Side-chain substitutions in a minibinder against Plasmodium Fam-b

The site considered here on the Plasmodium Fam-b protein poses a problem of mixed chemistry. Its helices present hydrophobic side chains among acids, amides and lysines, and any polar group that a binder covers gives up some of its contact with water. A computational assessment of modelled structures, rather than any experiment, lies behind every contact and outcome described here.

Target sequence: MENSQYYNRLVELNLLAEQIFCQNKKLLLIDNNLNGIRSTKGGYRRNEITKNVSKMSIHNNLFLTLNKTQINDHLDNVEKLLNEKRDKSREKRKALINDLIKLNPNVTELPLEEAKFLLR

Starting binder sequence: SDEALIALAAALLDEAEAHIDASDLAGYGRVIAQVMEIALQVSVPLELEDAYEDIVDRAYDLAKELIRKQGEDEARNQ

Predicted starting complex, target first:
């Protein structure tokens, strides 16, 4: 009856919160990868990494040997893809937060922790 | 494995959708509780993050569909 409707609304809220946490985790992982790429490109630019040949994993235990130019081109491509993924994740998180704000007045009686317990 | 758990969750979401189509609230509730339990068990490495995101997104869409269908059923009973 009314209890099942409140239950279903709490499930909705819990899943929306999980969607937002998922985007936050994605953005953290993307930022970590971007920082690694920028540090590696900085090392090549400053000649701190002078090795002209490096191995790169392309499938589990399969590796390619790359020269310095190929490595920088690859890093540029990965950086571009990560920036695109970051922008998409930021837009999705913004939309999800707006949805969460819309739901707050509808579920003010039960905290999220109690909702998660009840939906076990 | 996490891959197996995600595949199971996807199959359970197929079952939940069928329960919604049949207006079987108890069946939906039982199955979605199993999906939530699996979601709590999956430790999400980066390579599985997109698959996990798809599971959570789909579960949310089904939760919204259930609420919409309940509103239709209540209006019909008025």
């Amino acid at each position: 009856m009314e209890n099942s409707q409140y239950y279903n609304r709490l499930v909705e809220l819990n899943l929306l919160a999980e969607q937002i946490f998922c985007q936050n985790k994605k953005l953290l992982l993307i930022d970590n990868n971007l920082n690694g790429i920028r540090s590696t490109k900085g090392g090549y630019r400053r000649n701190e990494i002078t090795k002209n040949v490096s191995k790169m994993s392309i499938h589990n235990n399969l590796f390619l040997t790359l020269n310095k130019t190929q490595i920088n081109d690859h890093l540029d491509n990965v950086e571009k893809l990560l920036n695109e993924k970051r922008d998409k994740s930021r837009e999705k998180r913004k939309a999800l937060i707006n949805d969460l704000i819309k739901l707050n007045p509808n579920v003010t009686e039960l905290p999220l922790e109690e909702a998660k317990f009840l939906l076990r | 494995s996490d891959e197996a758990l995600i595949a199971l969750a996807a199959a359970l979401l197929d079952e939940a959708e069928a329960h919604i189509d049949a207006s079987d609230l108890a069946g939906y509730g039982r199955v979605i509780a199993q999906v939530m339990e699996i979601a709590l068990q999956v430790s999400v490495p980066l390579e599985l993050e997109d698959a996990y995101e798809d599971i959570v997104d789909r579960a949310y869409d089904l939760a919204k569909e259930l609420i919409r269908k309940q509103g239709e059923d209540e209006a019909r009973n008025q």

The starting design, a helical minibinder of 78 residues, cannot be placed reliably on the target. It is the initial baseline, and a variant's substitutions are carried forward only if it outranks the baseline from which it is made.

Changing binder glutamate 53 to threonine and alanine 59 to glycine, both in helix 3, has a negative predicted effect. Neither design has a dependable pose, so contacts cannot explain the result. Both new residues favor helices less than those they replace, which may contribute.

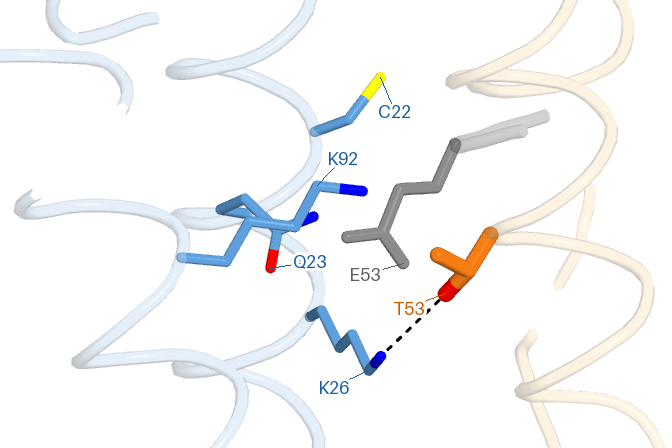
Binder glutamate 53 (gray) to threonine (orange), with target Cys22, Gln23, Lys26 and Lys92 in blue. Here and below, any dashes link polar atoms that lie close in one sampled model; the text counts only contacts that most of the models share.

With leucine 46 to proline, glutamate 53 to aspartate and isoleucine 67 to tryptophan, all in binder helix 3, predicted affinity is lower. The placement remains uncertain, and the effects of a constrained backbone, a shorter acid and a bulky ring cannot be separated.

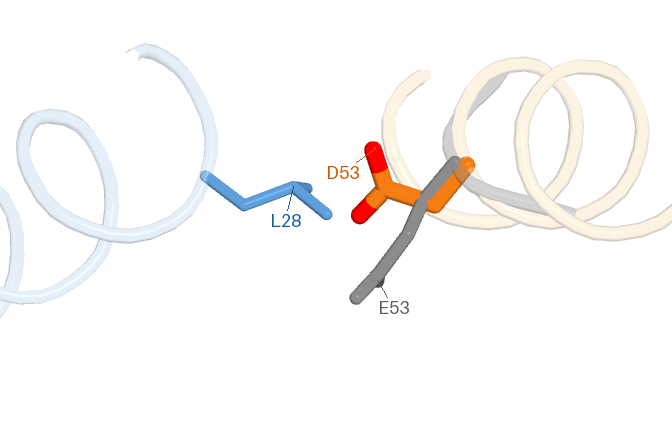
Binder glutamate 53 to aspartate, with target Leu28 and the old binder laid onto the new pose.

Pairing glutamate 53 to aspartate with tyrosine 60 to arginine, in the same helix, lowers predicted affinity. The variant shortens an acid and trades an aromatic ring for a positive charge, but no reliable pose shows which matters. The starting design remains the baseline.

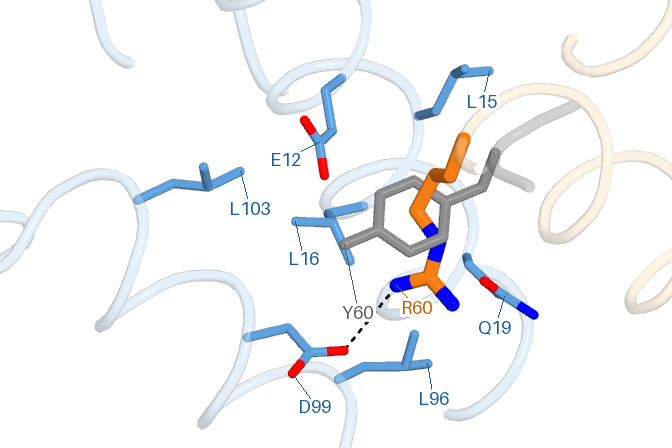
Binder tyrosine 60 to arginine, with target residues including Glu12, Leu16, Gln19 and Asp99.

For valine 44 to leucine in a binder loop, together with alanine 63 to asparagine in helix 3, the predicted effect is positive. The binder now takes a well-defined position. Its Asn63 hydrogen-bonds to the backbone of target Asn8 and rests against target Val11 and Leu15, while its Leu44 only grazes target Leu29. An amide can make a bond that alanine's methyl cannot, a plausible benefit, although neither substitution is tested alone. Both enter the baseline.

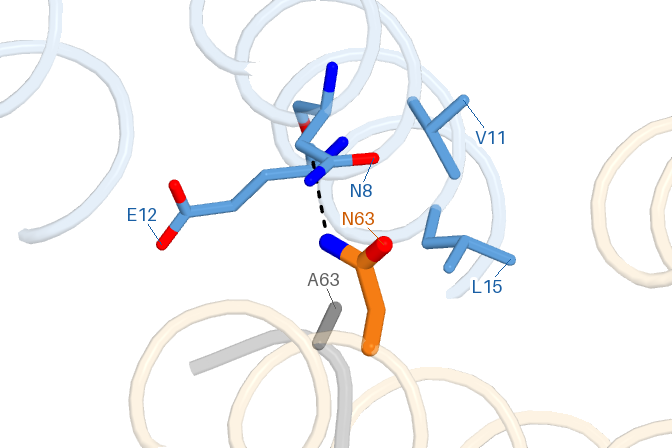
Binder alanine 63 to asparagine, with target Asn8, Val11, Glu12 and Leu15.

A helix 3 variant carrying leucine 46 to arginine, leucine 66 to tyrosine and isoleucine 67 to glutamate has much lower predicted affinity. In the baseline, binder Leu46 lies against target Leu29, Ile30 and Lys85, and binder Leu66 and Ile67 both meet target Asn8. The variant has no dependable pose. Putting charges where hydrophobic side chains pack may be responsible, but no single substitution can be blamed.

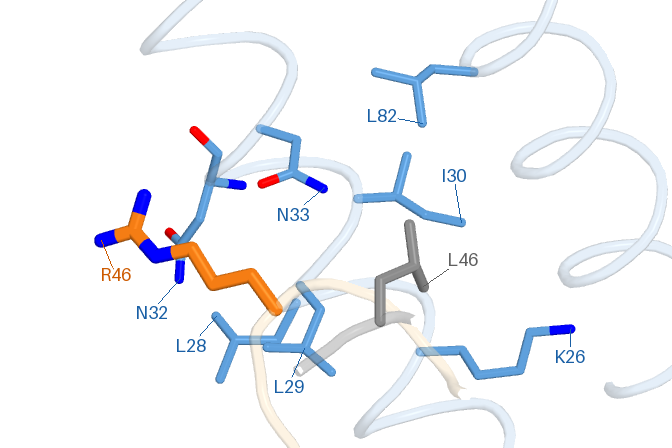
Binder leucine 46 to arginine, laid onto the earlier design's pose, with target residues including Lys26, Leu29, Ile30 and Leu82.

When binder glutamate 53 to aspartate accompanies leucine 66 to phenylalanine, the predicted effect is strongly negative. Baseline Glu53 touches target Cys22, hydrogen-bonds to target Gln23 and forms salt bridges with target Lys26 and Lys92. The variant can no longer be placed with confidence. Aspartate keeps the charge but is a methylene shorter and may not reach these partners, though the new ring at binder position 66 could also interfere.

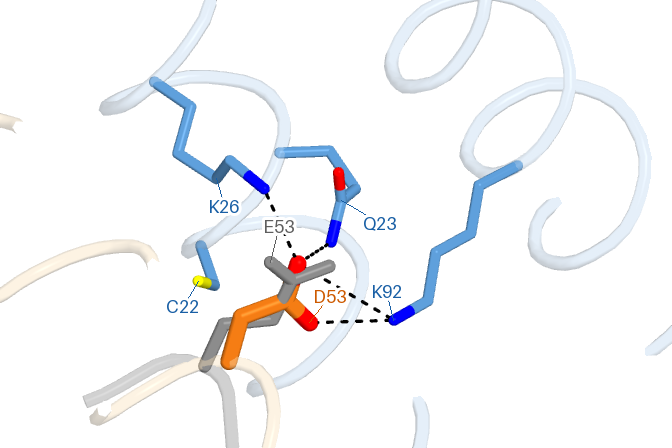
Binder glutamate 53 to aspartate, with target Cys22, Gln23, Lys26 and Lys92.

In binder helix 2, glycine 29 to arginine gives lower predicted affinity. The glycine scarcely reaches target Tyr7, whereas the arginine lies against target Tyr7 and Ser4 and hydrogen-bonds to the serine. Elsewhere, binder Glu49 loses its packing against target Leu29, suggesting that making room for the long side chain shifts the binder at a net cost.

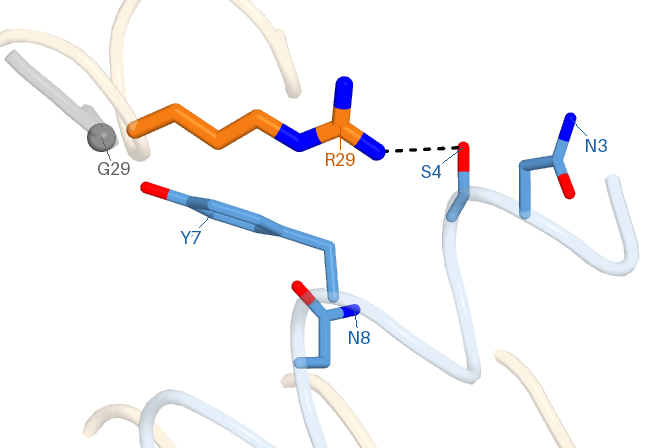
Binder glycine 29 to arginine, with target Asn3, Ser4, Tyr7 and Asn8.

Alanine 39 to leucine, also in helix 2, leaves predicted affinity about the same. The alanine sits against target Glu18, which the larger leucine only brushes. Binder Leu44 gains contact with target Lys25, but packing is lost between binder Leu46 and target Ile30, and between binder Glu49 and target Lys25 and Leu29. The added bulk seems merely to rearrange contacts, and the alanine stays.

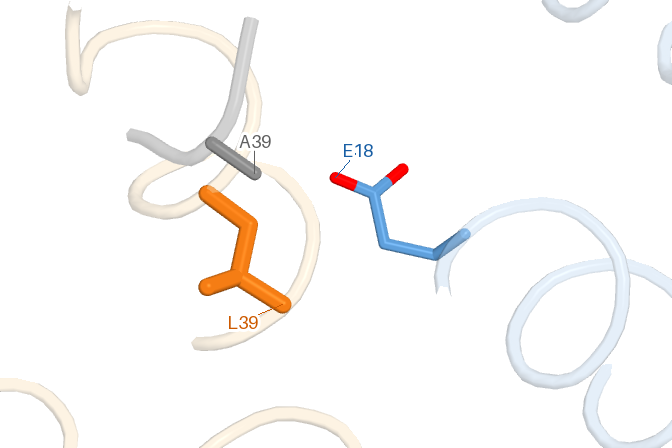
Binder alanine 39 to leucine, with target Glu18.

The predicted effect of tyrosine 60 to histidine with asparagine 63 to aspartate, in binder helix 3, is negative. Binder Tyr60 hydrogen-bonds to target Glu12 and lies along target Leu15 and Gln19; histidine keeps similar packing but bonds to Gln19 instead. Binder Asp63 loses the backbone bond to target Asn8 and brings a negative charge near target Glu12. Binder Tyr52 and Ala59 also lose their packing against target Cys22 and Leu15, respectively. Charge repulsion is a plausible cause, though it is not isolated.

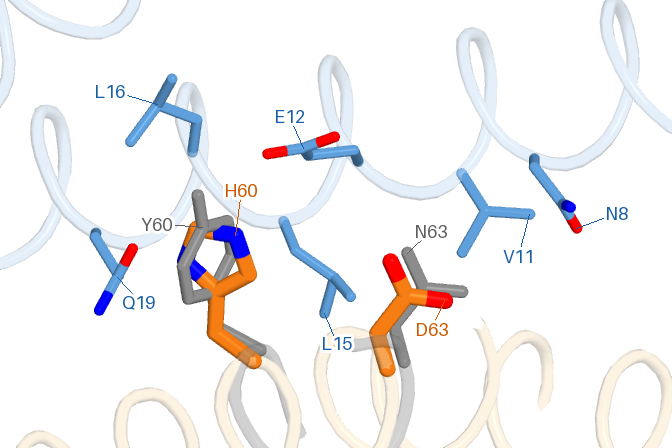
Binder tyrosine 60 to histidine and asparagine 63 to aspartate, with target Asn8, Val11, Glu12, Leu15, Leu16 and Gln19.

On its own, binder tyrosine 60 to arginine has a roughly neutral predicted effect. Arginine preserves the packing against target Glu12, Leu15 and Gln19 and extends it to Leu16. It also forms salt bridges with target Glu12 and Asp99 and a hydrogen bond to Gln19. The cost of desolvating and ordering a flexible, charged side chain may offset these additions. The baseline keeps tyrosine.

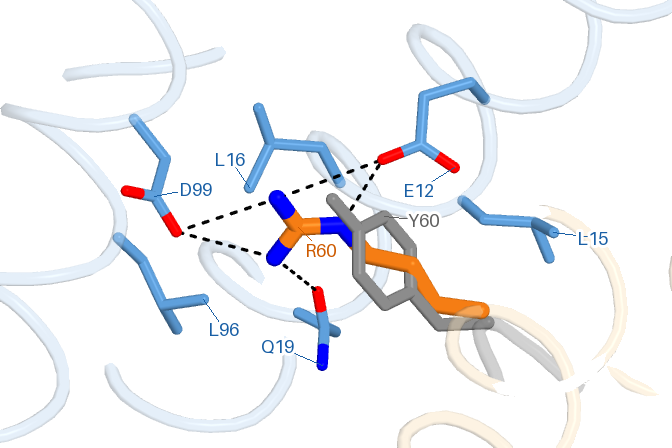
Binder tyrosine 60 to arginine, with target Glu12, Leu15, Leu16, Gln19, Leu96 and Asp99.

Changing glutamate 49 to aspartate in binder helix 3 lowers predicted affinity. The glutamate extends along target Lys25, Lys26 and Leu29 and forms a salt bridge with Lys25, whereas with aspartate the pose becomes uncertain. Since the charge is unchanged, the loss probably reflects shorter reach or aspartate's weaker preference for helices.

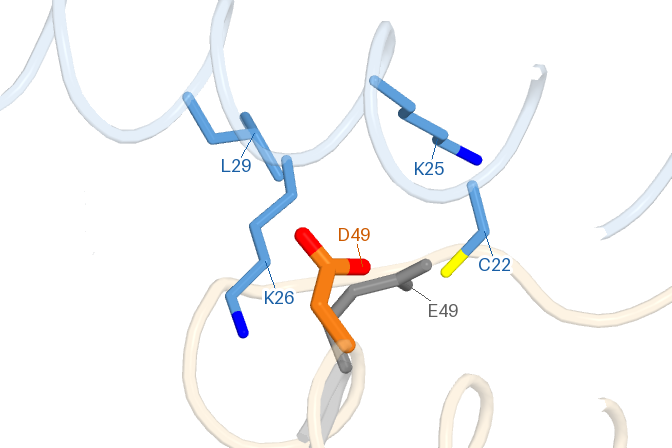
Binder glutamate 49 to aspartate, with target Cys22, Lys25, Lys26 and Leu29.

Combining methionine 36 to arginine and alanine 39 to isoleucine in helix 2 with isoleucine 67 to glutamate in helix 3 has a large negative predicted effect. In the baseline, binder Met36 rests against target Asn14, Leu15 and Glu18, while binder Ala39 and Ile67 meet target Glu18 and Asn8, respectively. The variant adds charges and a branched side chain at these contacts, but yields no reliable pose from which to judge them.

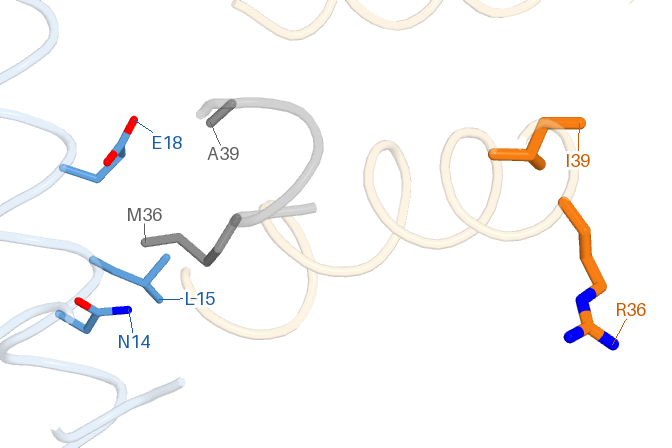
Binder methionine 36 to arginine and alanine 39 to isoleucine, laid onto the earlier design's pose, with target Asn14, Leu15 and Glu18.

With methionine 36 to arginine alone, predicted affinity is much higher. Binder Arg36 exchanges the methionine's contacts for a salt bridge with target Glu18 and packing against target Phe21, a pairing that appears to suit its charged tip and long stem. Binder Leu40 and Tyr52 also come to rest on that ring, and the backbone of binder Ala39 hydrogen-bonds to target Lys25. In return, binder Leu46 loses packing with target Ile30, as does binder Glu49 with target Lys25 and Lys26. This variant becomes the baseline. The preceding loss therefore probably arises from Ile39, Glu67 or their combination with the arginine in the binder.

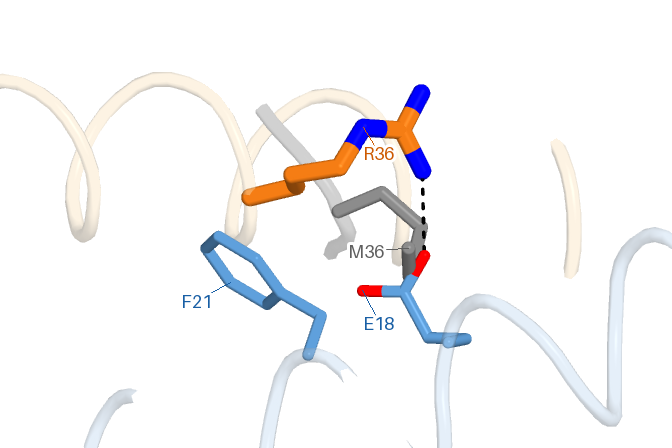
Binder methionine 36 to arginine, with target Glu18 and Phe21 and the old binder laid onto the new pose.

Aspartate 50 to serine, in binder helix 3, makes little difference to predicted affinity. The aspartate's salt bridges with target Lys26 and Lys85 disappear, serine finds no lasting partner, and binder Leu46 loses contact with target Lys85. These ion pairs may be worth little more than the interactions with water that they replace. The substitution is not carried forward.

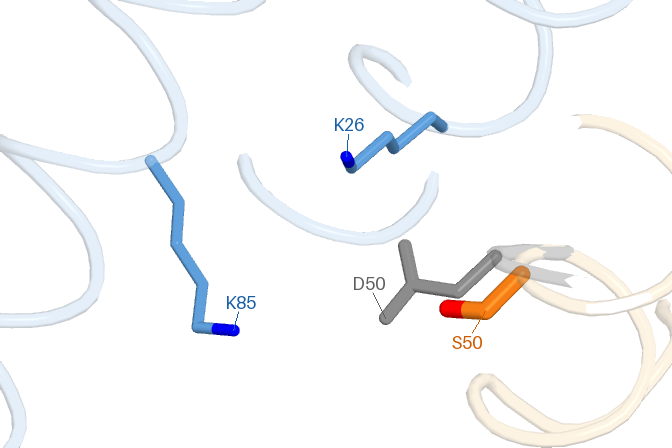
Binder aspartate 50 to serine, with target Lys26 and Lys85.

A variant with glutamine 41 to asparagine in helix 2, plus glutamate 49 to glutamine and isoleucine 67 to valine in helix 3, has higher predicted affinity. Binder Glu49 only skims the target in the baseline, whereas Gln49 hydrogen-bonds to the backbone of target Cys22 and packs along target Lys25, Lys26 and Leu29. Binder position 41 has no persistent contact before or after, and Val67 keeps the contact with target Asn8. Binder Arg36 gains packing against target Glu18, while binder Leu46 loses it against target Lys85. Glutamine's ability to donate a hydrogen bond at glutamate's reach may explain the gain, but the substitutions are tested together and all enter the baseline.

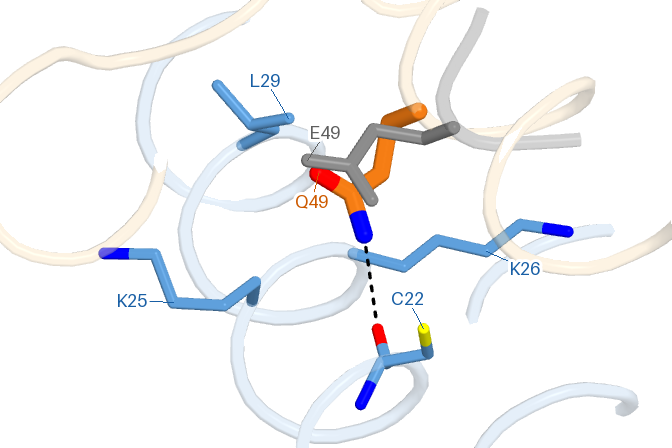
Binder glutamate 49 to glutamine, with target Cys22, Lys25, Lys26 and Leu29.

After arginine 30 to aspartate in helix 2, with glutamine 49 to methionine and valine 67 to asparagine in helix 3, predicted affinity is essentially unchanged. Neither residue at binder position 30 engages the target steadily. Binder Met49 lacks the backbone bond but lies against target Cys22, Lys25 and Lys26, and binder Tyr52 gains packing against target Glu18. Binder Asn67 hardly reaches target Asn8, to which binder Gln70 loses its hydrogen bond. Packing may compensate for the lost bonds, and the baseline stands.

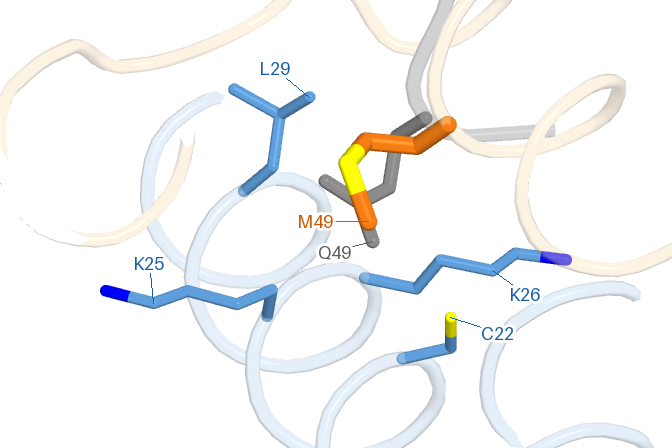
Binder glutamine 49 to methionine, with target Cys22, Lys25, Lys26 and Leu29.

The highest-ranked design differs from the start by carrying Arg36, Asn41, Leu44, Gln49, Asn63 and Val67. Its predicted affinity is much higher, and its interface is modelled with confidence.

Final binder sequence: SDEALIALAAALLDEAEAHIDASDLAGYGRVIAQVREIALNVSLPLELQDAYEDIVDRAYDLNKELVRKQGEDEARNQ

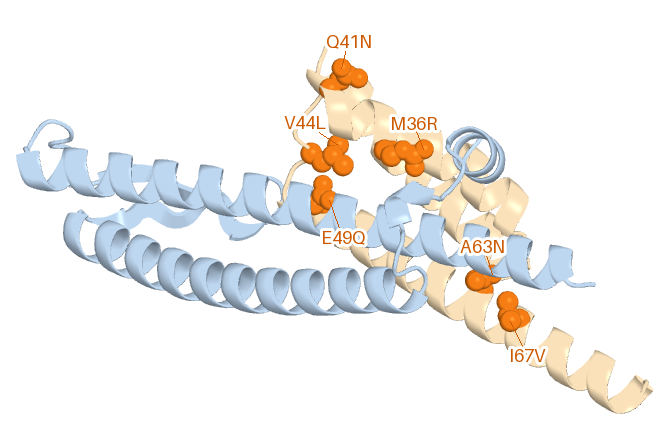
The whole final complex, with the target pale blue, the binder pale orange and side chains that differ from the start as orange spheres.

Overall, the predictions favor arginine at binder position 36, the clearest individual gain, paired with target Glu18 and joining binder Ala39, Leu40 and Tyr52 around target Phe21. Along helix 3, they favor a long, uncharged side chain at 49, glutamine or possibly methionine, beside target Cys22, Lys25 and Lys26. Binder Glu53 bridges target Lys26 and Lys92, and every variant replacing it ranks lower, although always with other substitutions present. Binder Val56 and Asp57 add packing and polar bonds around target Gln19 but are untested, while the charge at binder position 50 appears dispensable. Near target Glu12, binder position 60 accepts tyrosine or arginine, and the favored design has a neutral amide at 63, with an aliphatic residue at 67 against target Asn8. The predictions argue against aspartate at binder position 49 and arginine at 29 and, on the weaker evidence of combined substitutions, against shorter side chains at 53, acids at 63 or 67, and proline or arginine at 46.